# Fitting an antibody to the charged helices of an LprI-like domain

A surface rich in charged and polar side chains poses a chemical problem: a binder has to displace water from them and offer suitable partners in return. The site on this target, a lysozyme inhibitor LprI-like N-terminal domain-containing protein from Cognatishimia, was mostly helical, with acidic and basic patches separated by amides, aromatic rings and aliphatic groups.

Target sequence, possibly one domain of the protein: MRILTFLLALLAAPVVADDLDCSNAMTQQAMNQCAHASYELADEELNRAYKLAVAQAREMDEYLQDGEEPAVTLLRDAQRAWIAFRDKACEVDSLVVRGGSMQPLIYAGCLEQQTRARTESLLAFAKGML

Starting antibody Fv: VH: EVQLVQSGAELKKPGESLKISCKASGYDLIFLYIVWVRQMPGEGLEWMGSIFPFSPVTRYSLSFEGRVTFSVDKSTTTAYLQWSSLKVSDSAIYYCARRRNRFTVESRFDPWGQGTLVTVSS VL: DIVMTQSPSSLSASVGDRVTITCRASQSIDDSLNWYQQKPGKAPKVLIYAADELYSGIPSRFSGSGSGSHFTLTISSLQPEDFATYYCQESSLGGTATFGQGTKVEIK

Structure prediction before any mutation:
Amino acid sequence: MRILTFLLALLAAPVVADDLDCSNAMTQQAMNQCAHASYELADEELNRAYKLAVAQAREMDEYLQDGEEPAVTLLRDAQRAWIAFRDKACEVDSLVVRGGSMQPLIYAGCLEQQTRARTESLLAFAKGML
Amino acid sequence: EVQLVQSGAELKKPGESLKISCKASGYDLIFLYIVWVRQMPGEGLEWMGSIFPFSPVTRYSLSFEGRVTFSVDKSTTTAYLQWSSLKVSDSAIYYCARRRNRFTVESRFDPWGQGTLVTVSS
Amino acid sequence: DIVMTQSPSSLSASVGDRVTITCRASQSIDDSLNWYQQKPGKAPKVLIYAADELYSGIPSRFSGSGSGSHFTLTISSLQPEDFATYYCQESSLGGTATFGQGTKVEIK
């Protein structure tokens, strides 16, 4: 779109994120890059949801009894376990096209789907919903 | 058991091109971010940007956009940092480091390469 | 971009002293802050992540605190191997990873 700025700006040369038009991605490489970018946006949403969930867990911990494990510790441990699961499960999902140029697309799509589902769970926790 | 091994020191003149390497061993490069960090003599750490090799996707800090290029060779599990025309002000130590997928708890840089000293002088 | 400002730029301390280093972000980064230690001629290593989480293998005399825009690294009883330069780093989701300018801890 900044066609006149191609001579000025990086929108130059080989195809870095700056040149990517995800509304019209036609090559496998462009589709792979767009899928990764979409996952990264979902990851940003996840991070915001997690911070809200931590805030809720810290409120719960104001009432922590002797011998109870803090809610913030349980939440962080659950999140770390979930991240490890997500990454490994999505590696496995991508094996259906192992070694092919489509593998990054399948991997990123899996990451995004898993990440958006977890985000919903964290937001529900943060709101105190049952 | 993940290691990042960087290429050796470079002595260059202004205007020359340069490509330095960061080879990953004991791990598959395609599932993680590689980041680049500059440290000028006697100064602090500067994040230059990142590459996610699998797609690939690059991001540059505003200070380095248009001044360097990141790339990767998946077959050799090697990431590269490249200048088309070096300046004396590019003299520094350059580190690569691993960043796992971008969640806050996992966003720290670990491990680091040993660093590559680049000296640019007339 | 987020600007990260550490204080002090340097300090002198004796073995056994309690050392406190602060880091301020130009905008809220919640708890998305890491602390690194670097010794001369060596690559940095992570000490603390997520503002207050101690990295595996790091001695318990290191601790982090803070959220939002004000963060603190504390060394409860300085040891000879702790003389180094310390960096904070924002790890916010925006894909950036800006470091503070560093704090050099020297022998008094």

All structures and changes in binding described here came from computation, not experiment. Residues are numbered sequentially along each chain, not by an antibody scheme. Each candidate carried one edit to the template, the best design up to that point.

## CDR-H3 and the surrounding contacts

Light-chain Y49F removed the hydroxyl from a framework tyrosine that hydrogen-bonded to and lay against target R80. The candidate ranked level with the template and was not kept. The ring still met R80, and light-chain E53 gained a salt bridge to it, perhaps offsetting the lost bond.

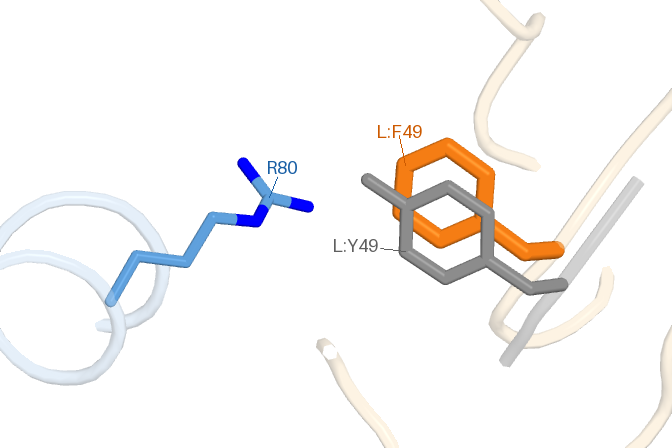
Light-chain Y49F beside target R80, with the old side chain gray, the new one orange and target residues blue. Throughout, dashed lines are the polar contacts of just the one model drawn; only those that persist from model to model count as bonds in the text.

Heavy-chain F103Q replaced a CDR-H3 ring that rested against target L46, N47, Y50, Q79 and I83. It ranked better and became the template. The glutamine kept contact with L46 and I83 while hydrogen-bonding to both the side chain and backbone of target D43. Elsewhere, the heavy-chain R102 backbone bonded to target N47, and light-chain E53 paired with target R80. An amide probably suited this partly polar pocket because it could satisfy groups that a phenyl ring could only cover.

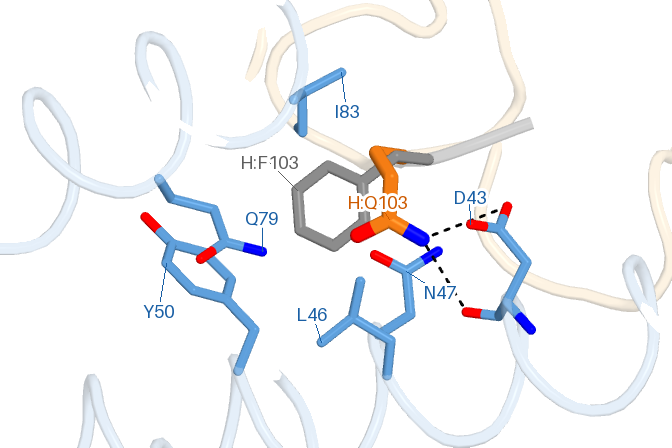
Heavy-chain F103Q among target D43, L46, N47, Y50, Q79 and I83.

In CDR-L1, light-chain D31G removed an aspartate that only grazed target R58 and R76. This scored far below the template. Glycine made no lasting contact, and CDR-H3 lost hydrogen bonds to target D87 and N47 as well as packing against L46. The aspartate may have supplied longer-range attraction or steadied its loop, since its direct contacts hardly explained so large a drop.

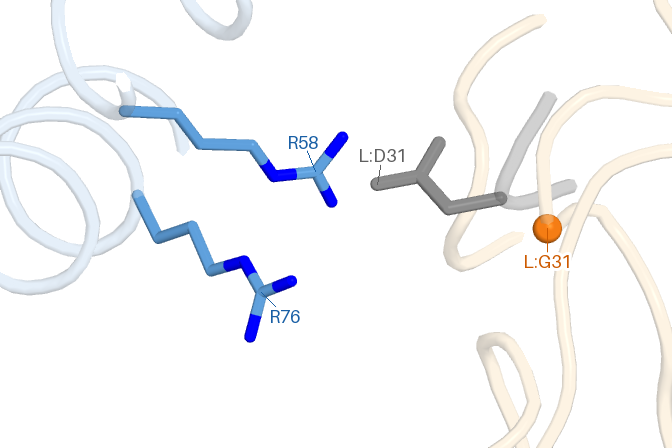
Light-chain D31G near target R58 and R76.

Heavy-chain Y33H changed the CDR-H1 tyrosine that hydrogen-bonded to target H36 and E40. The edit was expected to hurt binding. Histidine held neither partner, probably because it could not reach as far as the tyrosine hydroxyl.

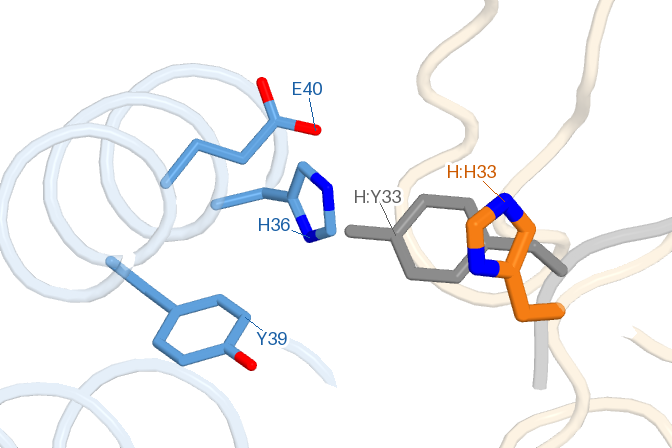
Heavy-chain Y33H with target H36, Y39 and E40.

Heavy-chain R102 formed a salt bridge with target E40 and a backbone bond to N47. Exchanging it for tryptophan, R102W, gave a candidate that ranked worse. The indole settled against target I83 and the whole pose shifted, suggesting that the positive charge had helped locate CDR-H3 on the acidic patch.

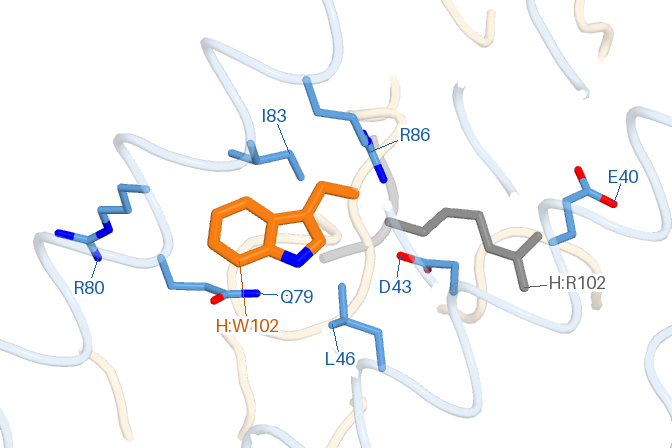
Heavy-chain R102W with target residues including E40, D43 and I83.

## CDR-H2 and CDR-L3

Heavy-chain S55L enlarged a CDR-H2 serine that sat against target Q33. The candidate ranked far worse. Leucine touched target N32, Q33 and H36, and its backbone bonded to Q29, but heavy-chain P56 lost its backbone bond to Q33 and heavy-chain V57 left H36. The added bulk probably pushed the loop out of its seat.

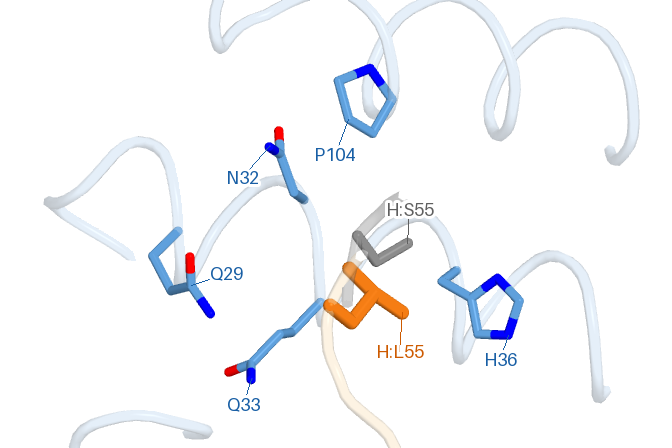
Heavy-chain S55L with target Q29, N32, Q33, H36 and P104.

Next door, heavy-chain F54Y added a hydroxyl to the ring lying on target Q103, P104 and Y107. Predicted binding was essentially unchanged, and the template stayed. Tyrosine hydrogen-bonded to target Q103 but no longer packed against Y107, apparently an even trade.

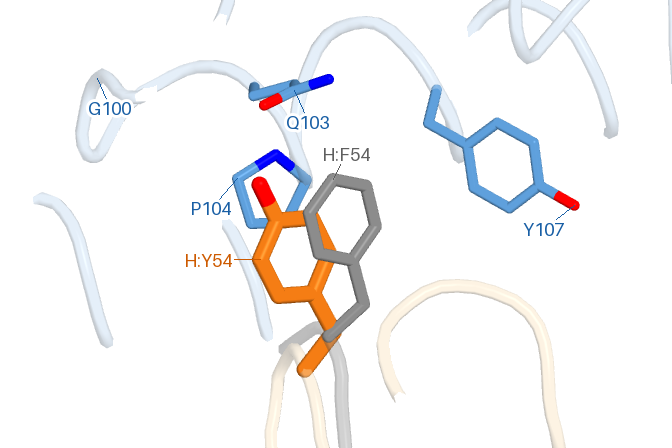
Heavy-chain F54Y with target Q103, P104 and Y107.

Heavy-chain R59L replaced an arginine that had no persistent target contact in this template, although it had paired with target E40 in the starting design. It scored below the template. Leucine also found no partner, and the heavy-chain R102 backbone lost its bond to target N47. Removing positive charge near the acidic patch was a plausible cost.

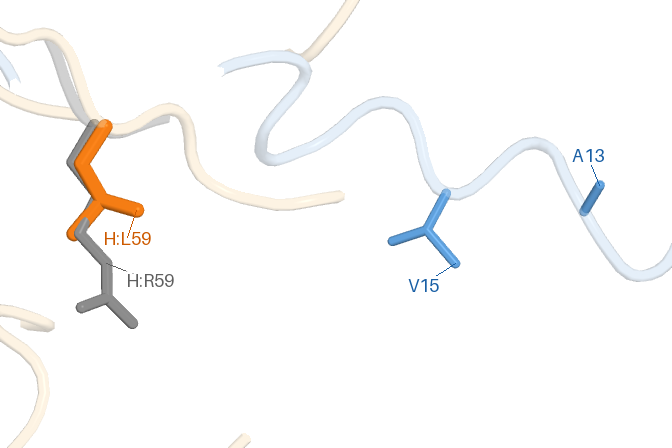
Heavy-chain R59L with target A13 and V15.

In CDR-L3, light-chain S92E put an acid in place of a serine that brushed target K51. This was predicted to hurt. The glutamate formed no stable contact, even with that lysine, and the contacts offered no clear reason for the loss.

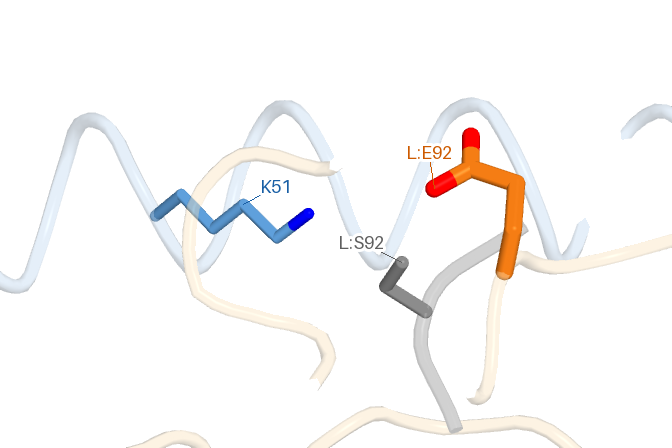
Light-chain S92E near target K51.

Heavy-chain S55D substituted aspartate for the serine against target Q33. The result fell far below the template, with the aspartate only skimming target Q29, N32, Q33 and P104. Since leucine had fared similarly, the position seemed to need a small side chain, whatever the polarity of the larger alternatives.

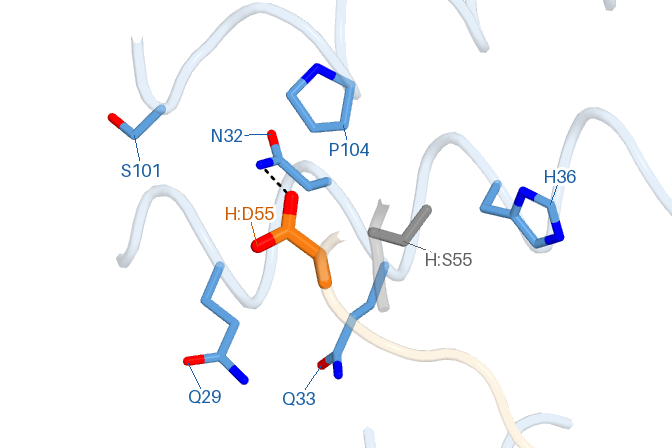
Heavy-chain S55D with target Q29, N32, Q33, H36 and P104.

Heavy-chain V57T placed a similarly shaped polar residue where valine met target Q33 and H36. It ranked about the same and was set aside. Threonine retained only the H36 contact, and heavy-chain N101 lost its hydrogen bond to target D87. Neither loss appeared to matter much.

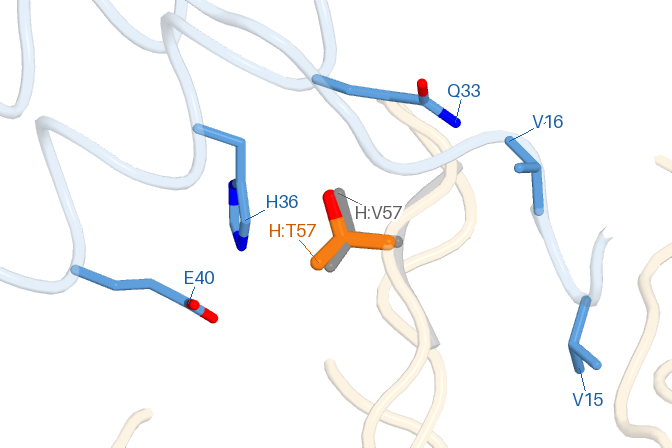
Heavy-chain V57T with target Q33, H36 and E40.

Light-chain L93N altered a leucine in marginal contact with target E44. The score hardly moved, so the leucine stayed. Asparagine lay loosely near target E44, N47 and K51, probably too weakly engaged for its polarity to count.

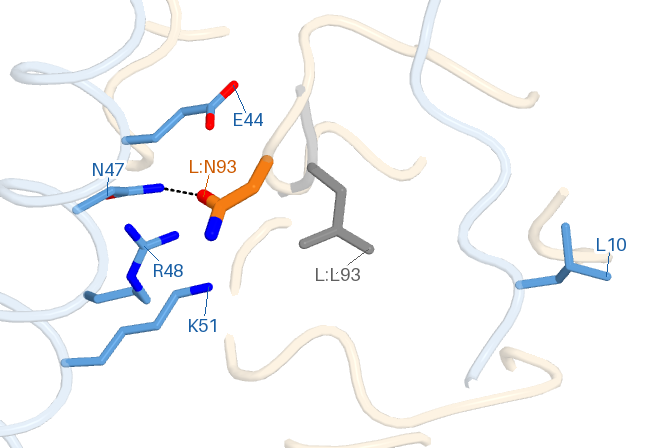
Light-chain L93N with target E44, N47, R48 and K51.

## The heavy-chain loops along the target helices

Heavy-chain V57Y put an aromatic ring in place of the valine on target Q33 and H36. This candidate scored above the template and replaced it. Tyrosine kept both contacts and extended to target A17, A37 and E40, while heavy-chain S55 gained a hydrogen bond to H36. CDR-H3 lost bonds to target D87 and N47, but broader coverage of the helix, which neither valine nor threonine could provide, apparently outweighed that.

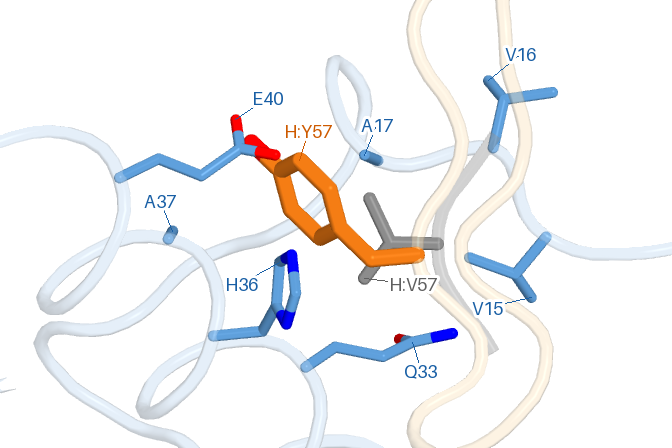
Heavy-chain V57Y with target A17, Q33, H36, A37 and E40.

Heavy-chain E106Q neutralized a CDR-H3 glutamate at the fringe of target R80 and I83. It ranked worse. Glutamine remained just as peripheral, and heavy-chain S55 lost its hold on target H36. With shape nearly conserved, weaker attraction to R80 was a likely cause.

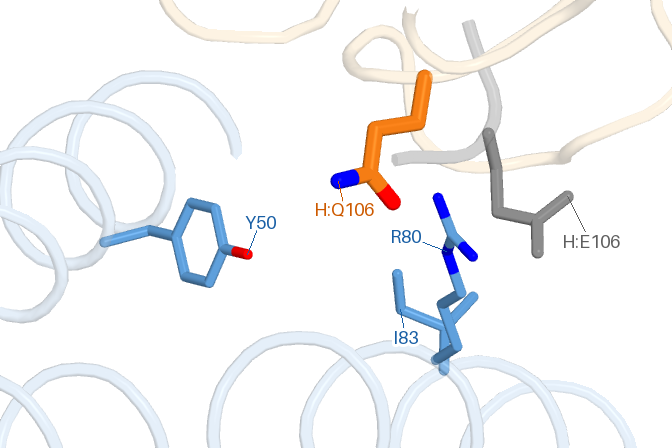
Heavy-chain E106Q with target Y50, R80 and I83.

Heavy-chain P56S replaced the proline whose backbone hydrogen-bonded to target Q33. The edit was expected to help and was carried into the template. Serine preserved that bond. Farther away, the heavy-chain V105 backbone bonded to target R80 and light-chain L93 packed against target R48, while the heavy-chain S55 bond to target H36 and a light-chain D31 salt bridge to target R76 disappeared. A less constrained loop may have let the Fv settle differently, though the local contacts did not explain the gain.

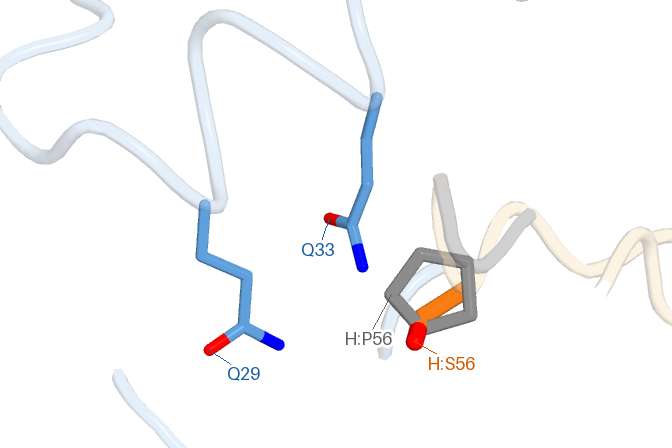
Heavy-chain P56S with target Q29 and Q33.

Heavy-chain Y57F took the hydroxyl off the ring covering target Q33, H36, A37 and E40. The two designs ranked alike, and tyrosine was retained. Phenylalanine covered the same residues and also touched target L20, suggesting that the ring accounted for the advantage over valine.

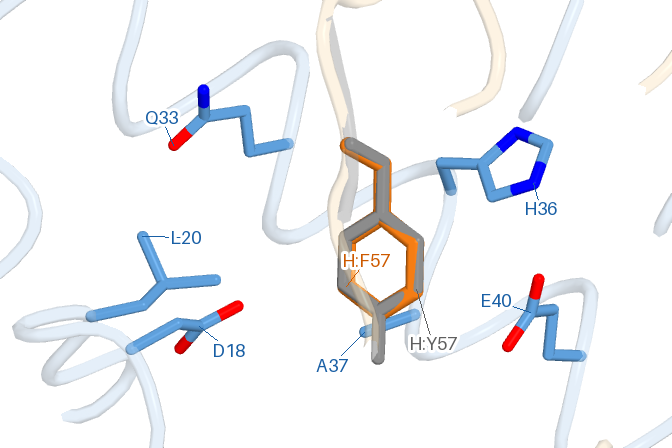
Heavy-chain Y57F with target L20, Q33, H36, A37 and E40.

Heavy-chain F52Q exchanged a ring spanning target H36 and Y107 for an amide. It scored below the template. Glutamine met only H36 and formed no compensating hydrogen bond, so this spot probably needed a broad aromatic face.

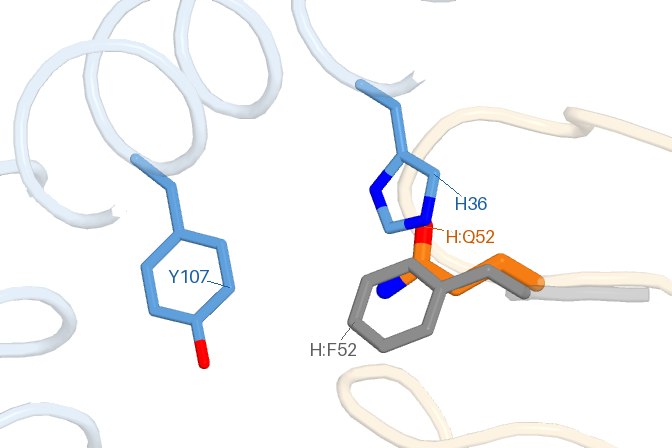
Heavy-chain F52Q with target H36 and Y107.

## The assembled interface

The best design combined heavy-chain F103Q, V57Y and P56S with an unchanged light chain. It ranked far better than the start, and its interface was predicted with confidence.

Final Fv: VH: EVQLVQSGAELKKPGESLKISCKASGYDLIFLYIVWVRQMPGEGLEWMGSIFPFSSYTRYSLSFEGRVTFSVDKSTTTAYLQWSSLKVSDSAIYYCARRRNRQTVESRFDPWGQGTLVTVSS VL: DIVMTQSPSSLSASVGDRVTITCRASQSIDDSLNWYQQKPGKAPKVLIYAADELYSGIPSRFSGSGSGSHFTLTISSLQPEDFATYYCQESSLGGTATFGQGTKVEIK

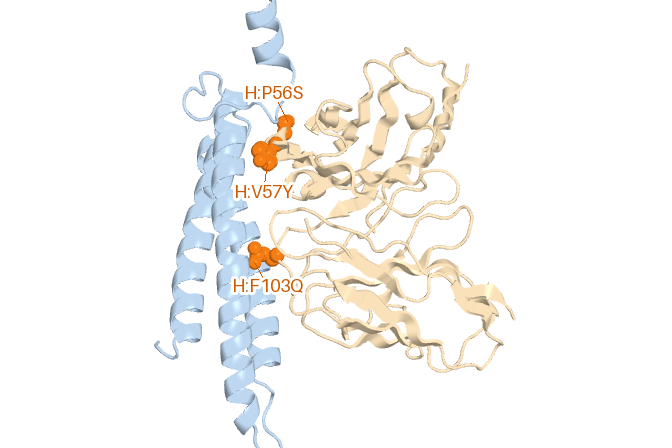
The whole final complex, with the target pale blue, the binder pale orange and side chains that differ from the start shown as orange spheres.

## What the target wants from a binder

The predictions favored aromatic cover along target Q33, H36, A37 and Y107, with phenylalanine at heavy-chain 52 and either phenylalanine or tyrosine at heavy-chain 54 and 57. Between these rings, they favored serine at both heavy-chain 55 and 56.

The acidic patch was best served by specific polar partners: heavy-chain Y33 reaching target H36 and E40, heavy-chain R59 and R102 pairing with target E40, and heavy-chain Q103 bonding to target D43 while resting on L46 and I83. Near the basic patch of target R58, R76 and R80, the predictions favored keeping light-chain D31 and heavy-chain E106, despite their light contact. Light-chain D52 and E53 supplied modelled salt bridges there but were never varied.

The changes to avoid, by these predictions, were a larger residue at heavy-chain 55, a shorter ring at heavy-chain 33, an amide at heavy-chain 52, glutamate at light-chain 92, and removal of charges that complement the nearby target surface.